Engineer: The target is an Alteromonas antitoxin Xre/MbcA/ParS-like toxin-binding domain-containing protein, possibly just one domain of it: MTNAELVELLGISVSTLSRRANAGKLGVGESEKVVRLVQMINAGITLFDGNKEKAMSWLKSPSRGLNGIQPITMISTYAGTSEVLAFIGRLEHGVYC

The starting binder is a nanobody: DVQLVESGGGLVHPGGSLRLSCAASGRTSSLHNVGWFRQAPGKDREFVAAINLLIDRTYYADSVQGRFTISRDNDKNSVYLQMNSLKPEDTAVYYCAASTIIRKRLLLEDVTYWGRGTQVTVSS

The two are predicted to dock like this:
């Protein structure tokens, strides 16, 4: 993932991210988005049996199972992230009833 | 409902290649996994390859890994199996199979629709 992609997803500038990283602090909203991003990426890697390249490609592509939305952009809210993680869970474990 | 029609089977020499096609028609938007099983005389149907249509992920049986490639054409509602380096033990009836279950792999118990099958014979 490039710095430009990270800025777009997290909603902060490269210089802001760099300055806060050097000070060891991100704002609360920034930290929450980073946690959601990590959760989603890890779930995606597991979904693709450890293949990080395939997982990232899927996360960045429009998904039929998510109404044509790119999964990675759904980190903007807890609800969106939860929807992606639930979808991954259904794929991993099968459909309930 | 959904109909699956296979084509592309035939007779080839060992080391040869064939390309199977599976055309899906009807309510195809409900399909989440599509793939291929095969059945040799006197044996149970066995999994060959599948593609998960929700995440575009492919899966292969160990016996065909590296030799077979599954792909799809969304515009034509078709799935293809490119079979290279064919061996006599690949001789079987190949069935297109599809599932409506949301699961990343195509399991035999999940198959909702079967094609009629196409014969592949690999003989010296």
């Amino acid at each position: 993932m490039t710095n430009a992609e990270l800025v777009e997803l997290l909603g902060i500038s490269v210089s802001t991210l760099s300055r806060r990283a050097n000070a060891g602090k991100l704002g609360v909203g920034e930290s929450e988005k980073v946690v959601r991003l990590v959760q989603m990426i890890n779930a995606g890697i597991t979904l693709f049996d450890g293949n990080k390249e395939k997982a990232m490609s899927w996360l960045k592509s429009p998904s039929r199972g998510l109404n044509g939305i790119q999964p990675i952009t759904m980190i903007s809210t807890y609800a969106g992230t939860s929807e992606v993680l639930a979808f991954i869970g259904r794929l991993e474990h099968g459909v309930y009833c | 409902d959904v109909q699956l029609v296979e084509s592309g089977g035939g007779l080839v020499h060992p080391g040869g290649s064939l390309r199977l096609s599976c055309a899906a028609s009807g309510r195809t938007s409900s399909l989440h996994n599509v793939g291929w099983f095969r059945q040799a005389p006197g044996k149970d149907r066995e999994f060959v390859a599948a593609i998960n249509l929700l995440i575009d992920r492919t899966y292969y049986a160990d016996s065909v890994q590296g030799r077979f490639t599954i792909s799809r054409d969304n515009d034509k509602n078709s799935v293809y199996l490119q079979m290279n380096s064919l061996k006599p033990e690949d001789t079987a009836v190949y069935y297109c199979a599809a599932s409506t279950i949301i699961r990343k792999r195509l399991l035999l118990e999940d198959v909702t629709y079967w094609g009629r099958g196409t014969q592949v014979t690999v003989s010296s």

Where do they meet?

Analyst: The nanobody's CDR2 and CDR3 cover hydrophobic helix residues of the target, including Leu47, Phe48, Trp58, Phe87 and Leu91. Around these lie the target's Asp49, Arg64, Glu92 and C-terminal tail. Numbering is sequential along each chain. All structures and binding outcomes here are computed, not measured.

Engineer: Our template is the best nanobody so far. Its Lys104, in CDR3, lies against target Leu47 and Leu91 and forms salt bridges with Asp49 and Glu92. Would methionine in place of Lys104 be predicted to mature affinity?

Analyst: No, predicted affinity erodes sharply, and no reliable pose emerges. Methionine keeps a long hydrocarbon chain but probably misses the charge that pairs with those acids.

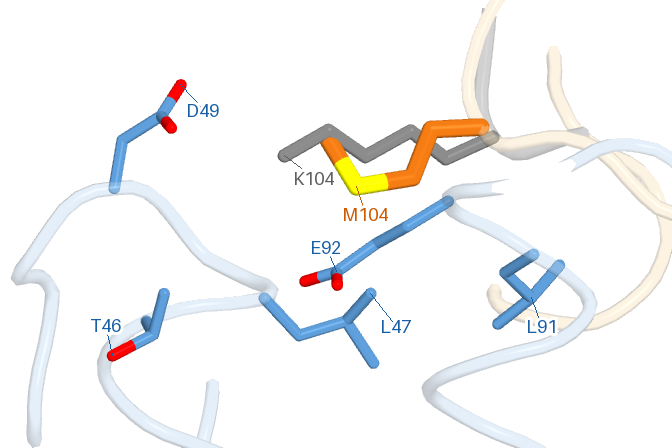
Methionine in place of Lys104 near target Asp49 and Glu92, with the old side chain gray, the new orange and target residues blue. These views use one predicted model apiece and draw its polar contacts as dashes; the discussion ignores those that don't recur across predictions.

Engineer: In CDR2, Leu54 rests against target Arg64 and Phe87. Tighter or looser with valine in place of Leu54?

Analyst: Looser, by prediction, with an uncertain pose. Valine may be too short to fill the space.

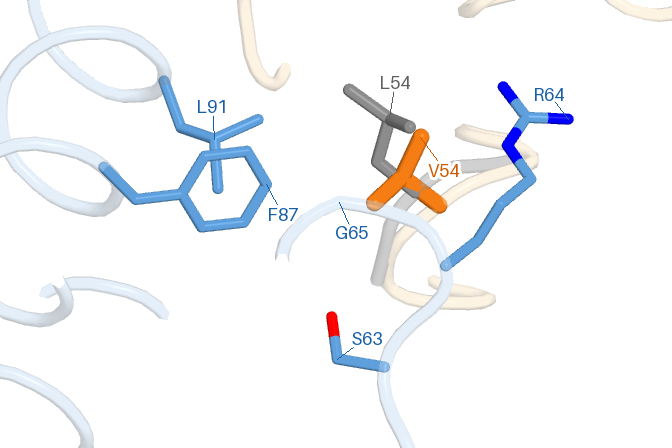
Valine in place of Leu54, with target Arg64 and Phe87.

Engineer: If we put glutamine in place of Leu54 and asparagine in place of Lys104, at those same contacts, do we lose affinity?

Analyst: Yes, predicted affinity falls steeply, and the mutant has no dependable pose. Losing either the hydrophobic contact or the charge could be responsible.

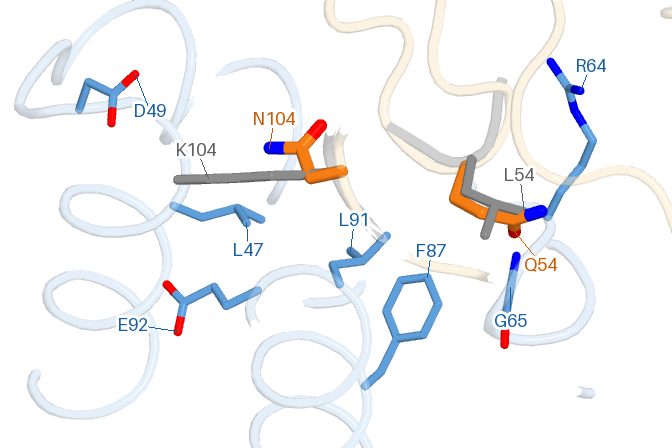
Glutamine in place of Leu54 and asparagine in place of Lys104, with target Asp49, Phe87 and Glu92.

Engineer: Leu31 in CDR1 makes a backbone hydrogen bond with target Arg64, while Ile102 in CDR3 touches target Arg90, Leu91 and Val95. Would phenylalanine in place of Leu31 plus valine in place of Ile102 be preferred over the template?

Analyst: No, neither design is predicted to bind better. Phe31 keeps the backbone bond, and Val102 still meets Arg90 and Leu91 but loses Val95. The pair seems tolerated, and the template stays.

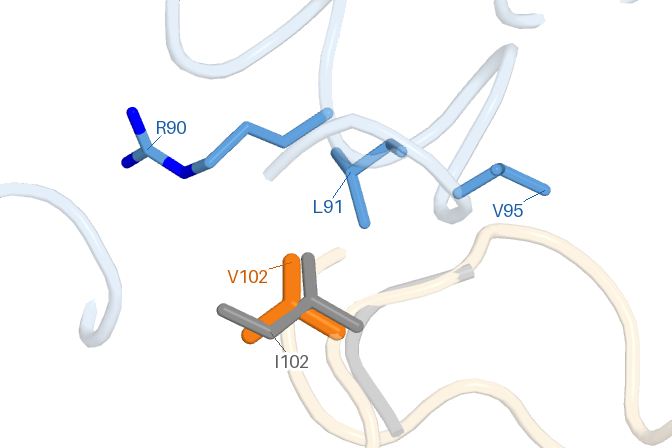
Valine in place of Ile102, with target Arg90, Leu91 and Val95.

Engineer: Ile101 in CDR3 only grazes target Val95. Would you expect phenylalanine in place of Ile101 to destabilise the complex?

Analyst: No, predicted stability stays about the same. The ring reaches target Cys97, apparently to little benefit, so isoleucine remains.

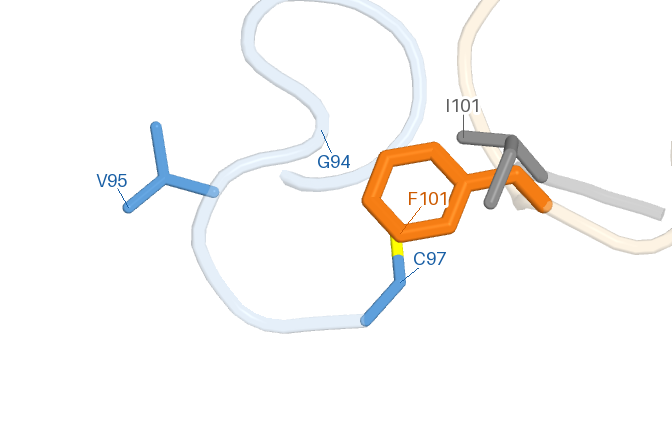
Phenylalanine in place of Ile101, with target Val95 and Cys97.

Engineer: With valine in place of Ile101, at that same glancing contact, does the mutant hold on as well?

Analyst: Yes, and even better in the prediction. Val101 settles against target Tyr96, which also gains a hydrogen bond from the nanobody's Asp110. The smaller branched side chain may let the tail nestle closer. This becomes the template.

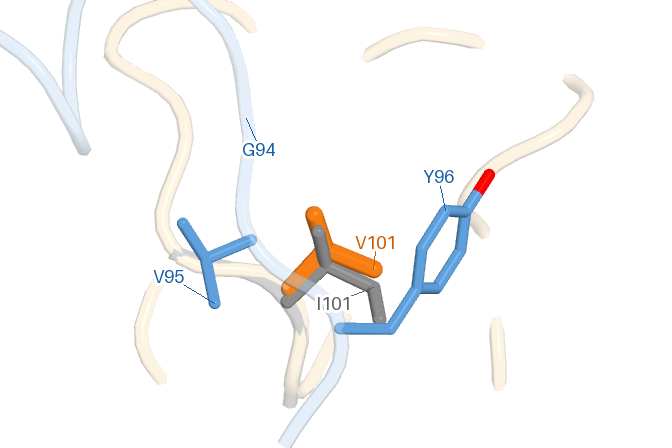
Valine in place of Ile101, with target Val95 and Tyr96.

Engineer: Ser29 in CDR1 has a backbone hydrogen bond with target Arg64. Arg57 in CDR2 touches target Phe48, pairs with Asp49 and bonds to Leu47's backbone. Would tyrosine in place of Ser29 plus lysine in place of Arg57 mature affinity?

Analyst: Yes, predicted affinity improves, and both edits enter the template. Tyr29 keeps the backbone bond. Lys57 keeps Phe48 and the salt bridge but drops the Leu47 bond, and the nanobody's Arg105 loses its own bridge to Asp49. The contacts don't explain the gain, and neither edit can claim it alone.

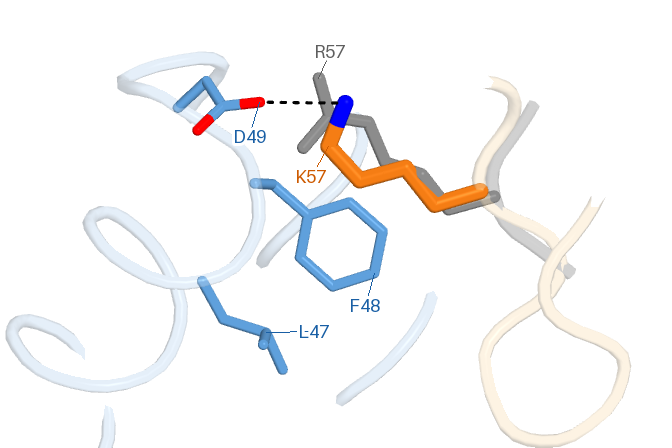
Lysine in place of Arg57, with target Leu47, Phe48 and Asp49.

Engineer: The template's Val101 leans on target Tyr96. Tighter or looser with alanine in place of Val101?

Analyst: Looser, as modelled. Ala101 has no lasting target contact, and the nanobody's Arg103 loses a hydrogen bond to target His93's backbone. A methyl group is probably too small to support the tail.

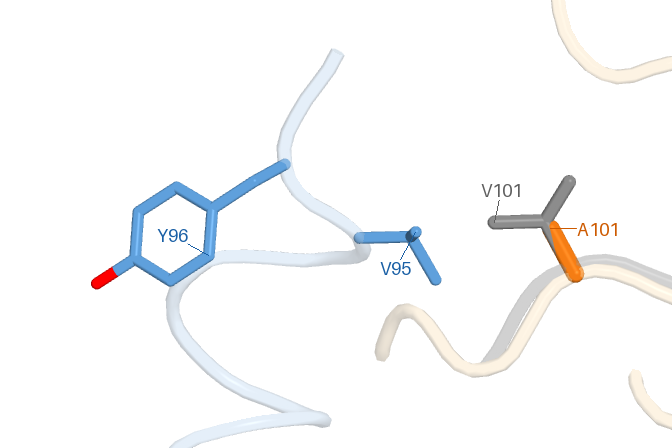
Alanine in place of Val101, with target Val95 and Tyr96.

Engineer: His32 in CDR1 just brushes target Arg64. If we put glutamine in place of His32, do we lose affinity?

Analyst: Yes, predicted affinity falls. Glutamine is equally peripheral, and the nanobody's Arg105 even regains target Asp49, so the contacts leave this loss unexplained.

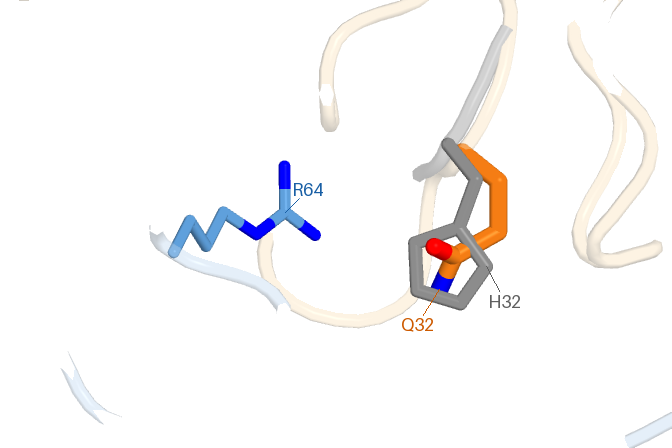
Glutamine in place of His32, with target Arg64.

Engineer: Leu54 meets target Arg64 and Phe87, and Val101 meets target Tyr96. Would phenylalanine in place of Leu54 plus glycine in place of Val101 be preferred?

Analyst: No, the template is predicted to bind far better, and the mutant cannot be placed with confidence. The ring may crowd its site, or glycine may leave the tail unsupported.

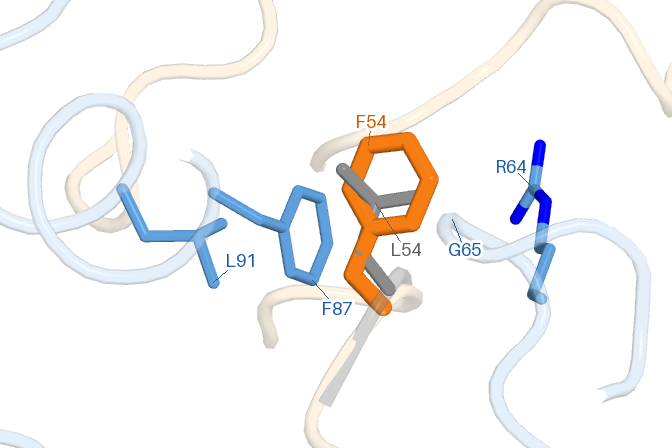
Phenylalanine in place of Leu54, with target Arg64, Phe87 and Leu91.

Engineer: Ile102 sits against target Arg90 and Leu91, its backbone bonded to Val95's. Would you expect tyrosine in place of Ile102 to destabilise the complex?

Analyst: Yes, the modelled complex is less stable. Tyr102 adds contacts with target Phe87, Val95 and Cys97 and a backbone bond to Gly94, but leaves Leu91. A compact aliphatic side chain may fit better despite touching less.

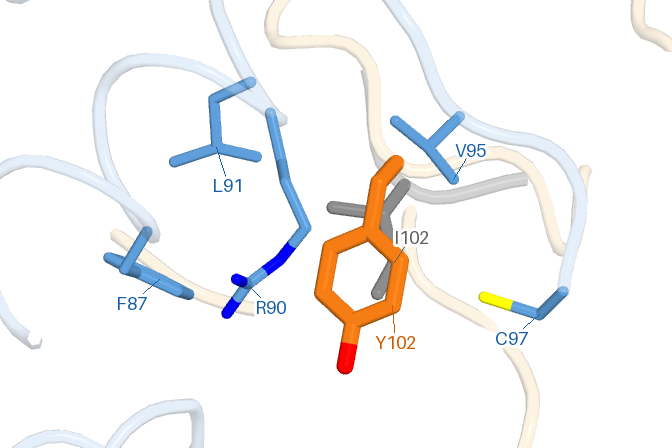
Tyrosine in place of Ile102, with target Phe87, Arg90, Leu91 and Cys97.

Engineer: Lys57 touches target Phe48 and pairs with Asp49. With asparagine in place of Lys57, does the mutant hold on as well?

Analyst: Yes, and it is predicted to hold better, so it becomes the template. Asn57 keeps Phe48 and trades the salt bridge for a hydrogen bond to target Lys54. The nanobody's Arg105 regains Asp49, and its Lys104 bonds to target Leu47's backbone. A neutral amide may relieve the crowding of positive charges here.

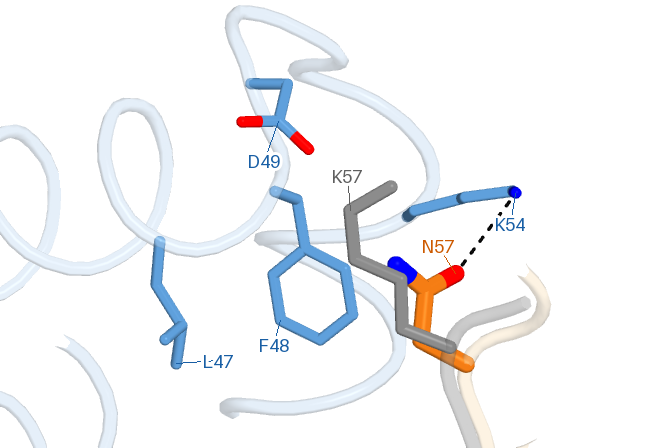
Asparagine in place of Lys57, with target Phe48, Asp49 and Lys54.

Engineer: So Asn57 bonds to target Lys54, while Val101 rests on target Tyr96. Would arginine in place of Asn57 plus serine in place of Val101 mature affinity?

Analyst: No, predicted affinity erodes badly. Arg57 pairs with target Asp49, but Ser101 finds no stable partner, and the nanobody's Ile102 loses target Val95 and Cys97. That suggests a loosened tail, as with alanine, though either edit could contribute.

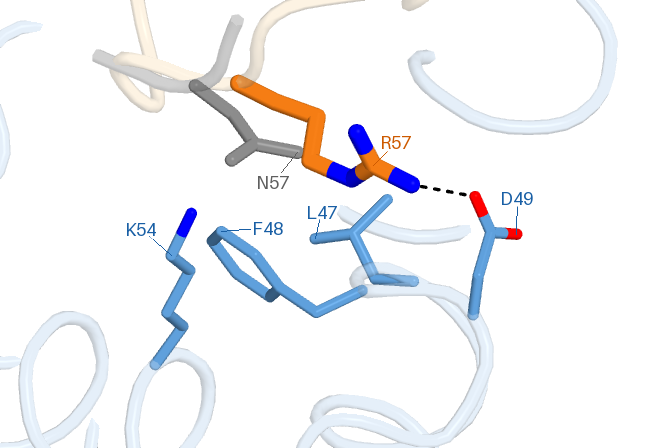
Arginine in place of Asn57, with target Phe48, Asp49 and Lys54.

Engineer: Leu31 has its backbone bond with target Arg64. Tighter or looser with valine in place of Leu31?

Analyst: Neither, really, in the prediction. The bond persists, probably because it needs no particular side chain. Leucine stays.

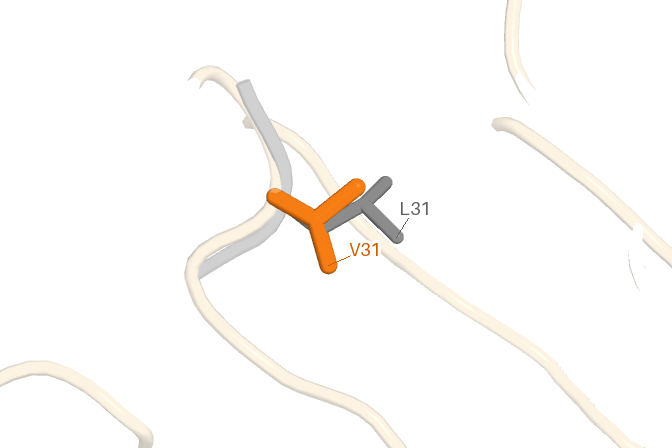
Valine in place of Leu31, with no target residue near enough to draw.

Engineer: Arg103 in CDR3 touches target Gly94 and bonds to His93's backbone. If we put proline in place of Arg103, do we lose affinity?

Analyst: Yes, predicted affinity drops. Proline keeps Gly94 but cannot donate a hydrogen bond, and the nanobody's Val101 and Ile102 lose their hold on the target's tail. Its rigid ring may distort the loop.

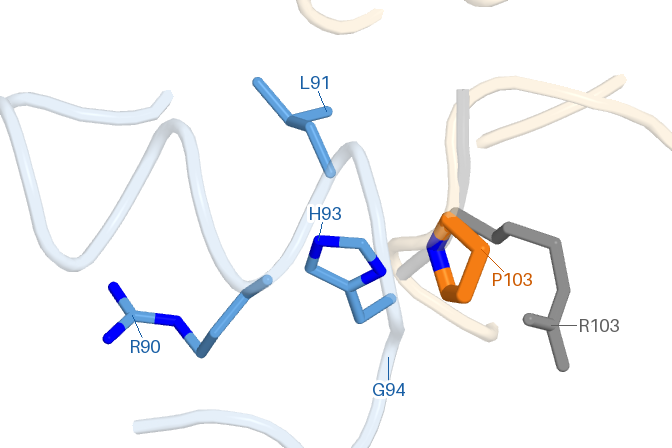
Proline in place of Arg103, with target His93 and Gly94.

Engineer: Leu54 now contacts target Leu91 as well as Arg64 and Phe87. Would glutamate in place of Leu54 be preferred?

Analyst: No, the template is predicted to bind far better. Glu54 hydrogen-bonds to target Trp58, Ser63 and Gly65's backbone, yet CDR3 loses contacts with target Leu47, Val95 and Cys97. The new bonds probably cannot repay burying a charge beside Phe87 and Leu91.

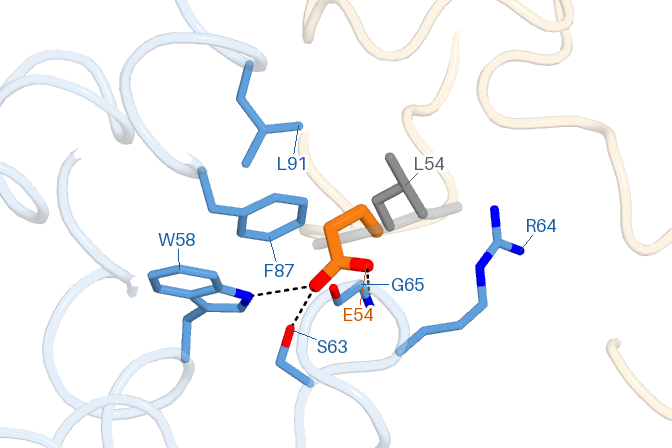
Glutamate in place of Leu54, with target Trp58, Ser63, Phe87 and Leu91.

Engineer: Asp110 in CDR3 hydrogen-bonds to target Tyr96. Would you expect glutamate in place of Asp110 to destabilise the complex?

Analyst: No, predicted stability is essentially unchanged. Glutamate keeps the bond and also lies against Tyr96, so either acid seems to serve. Aspartate remains.

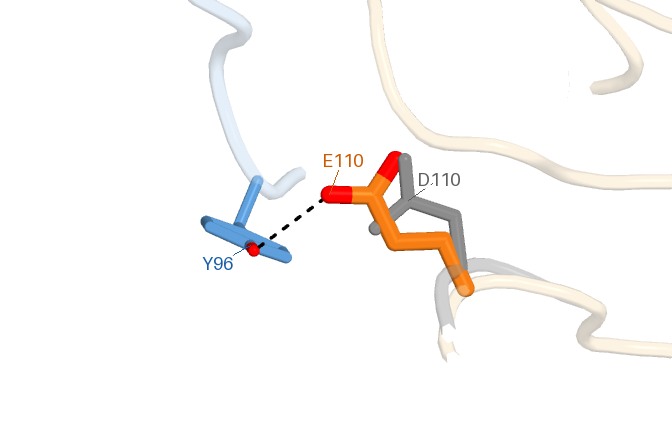
Glutamate in place of Asp110, with target Tyr96.

Engineer: Ile55 in CDR2 nestles among target Leu47, Phe48 and Trp58. With phenylalanine in place of Ile55, does the mutant hold on as well?

Analyst: No, it is predicted to hold less well. Phe55 keeps those neighbours and adds target Leu91, but the ring may be too bulky for the hollow.

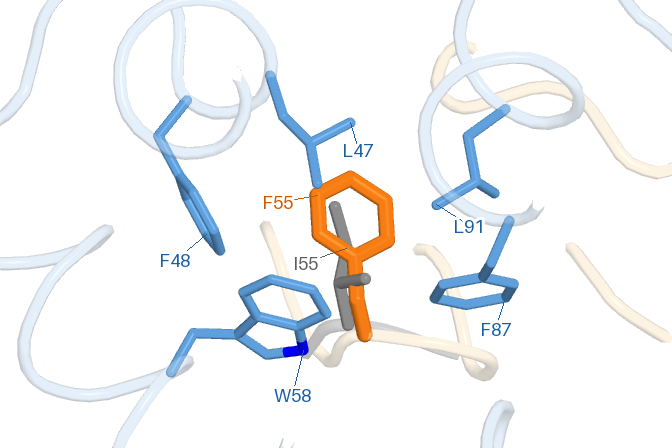
Phenylalanine in place of Ile55, with target Leu47, Phe48, Trp58 and Leu91.

Engineer: Leu54 spans target Arg64, Phe87 and Leu91, while Tyr59 in CDR2 skims target Leu47 and Asp49. Would valine in place of Leu54 plus phenylalanine in place of Tyr59 mature affinity?

Analyst: No, predicted affinity erodes. Val54 misses Leu91, Phe59 skims only Asp49, and the nanobody's Lys104 no longer lies against target Glu92. Valine alone was unfavorable earlier, making it the likelier cause.

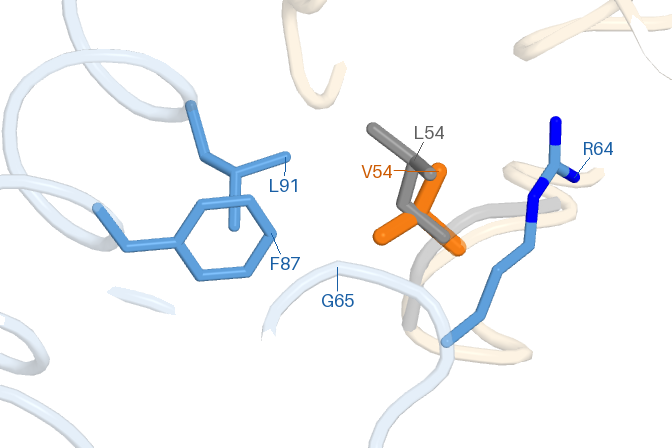
Valine in place of Leu54, with target Arg64, Phe87 and Leu91.

Engineer: Which design comes out best overall?

Analyst: The one with tyrosine in place of Ser29, asparagine in place of Arg57 and valine in place of Ile101. It is predicted to bind far better than the start, with a confidently modelled interface. Its sequence is: DVQLVESGGGLVHPGGSLRLSCAASGRTYSLHNVGWFRQAPGKDREFVAAINLLIDNTYYADSVQGRFTISRDNDKNSVYLQMNSLKPEDTAVYYCAASTVIRKRLLLEDVTYWGRGTQVTVSS

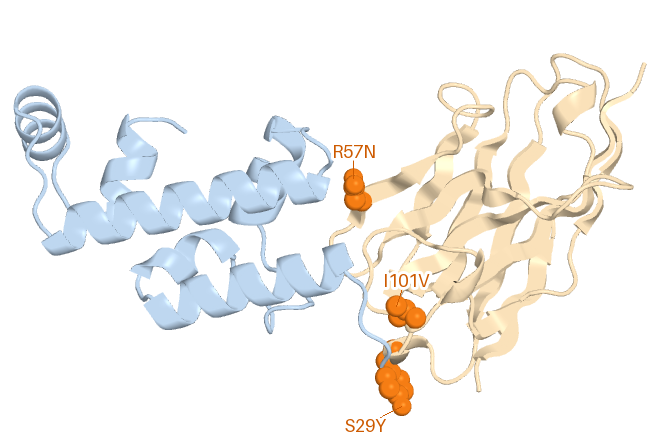
The final complex, with the target pale blue, the nanobody pale orange and side chains that differ from the start as orange spheres.

Engineer: What does this target want from a binder?

Analyst: The predictions favor well-sized aliphatic side chains on its hydrophobic surface: the binder's Leu54 against target Phe87 and Leu91, Ile55 among Leu47, Phe48 and Trp58, and Ile102 beside Arg90 and Leu91. They favor a positive Lys104 between target Asp49 and Glu92, and neutral Asn57 near target Lys54. For the target's tail, they favor the binder's Val101 and an acid at 110 meeting Tyr96, with Arg103 bonding to His93's backbone. Binder position 31 is permissive, and Tyr29's own contribution is unresolved.

They argue against removing the charge at binder position 104, shortening or charging 54, putting aromatic rings at 55 or 102, shrinking 101 below valine, and using proline at 103 or glutamine at 32. Extra contacts alone do not bring better predicted binding.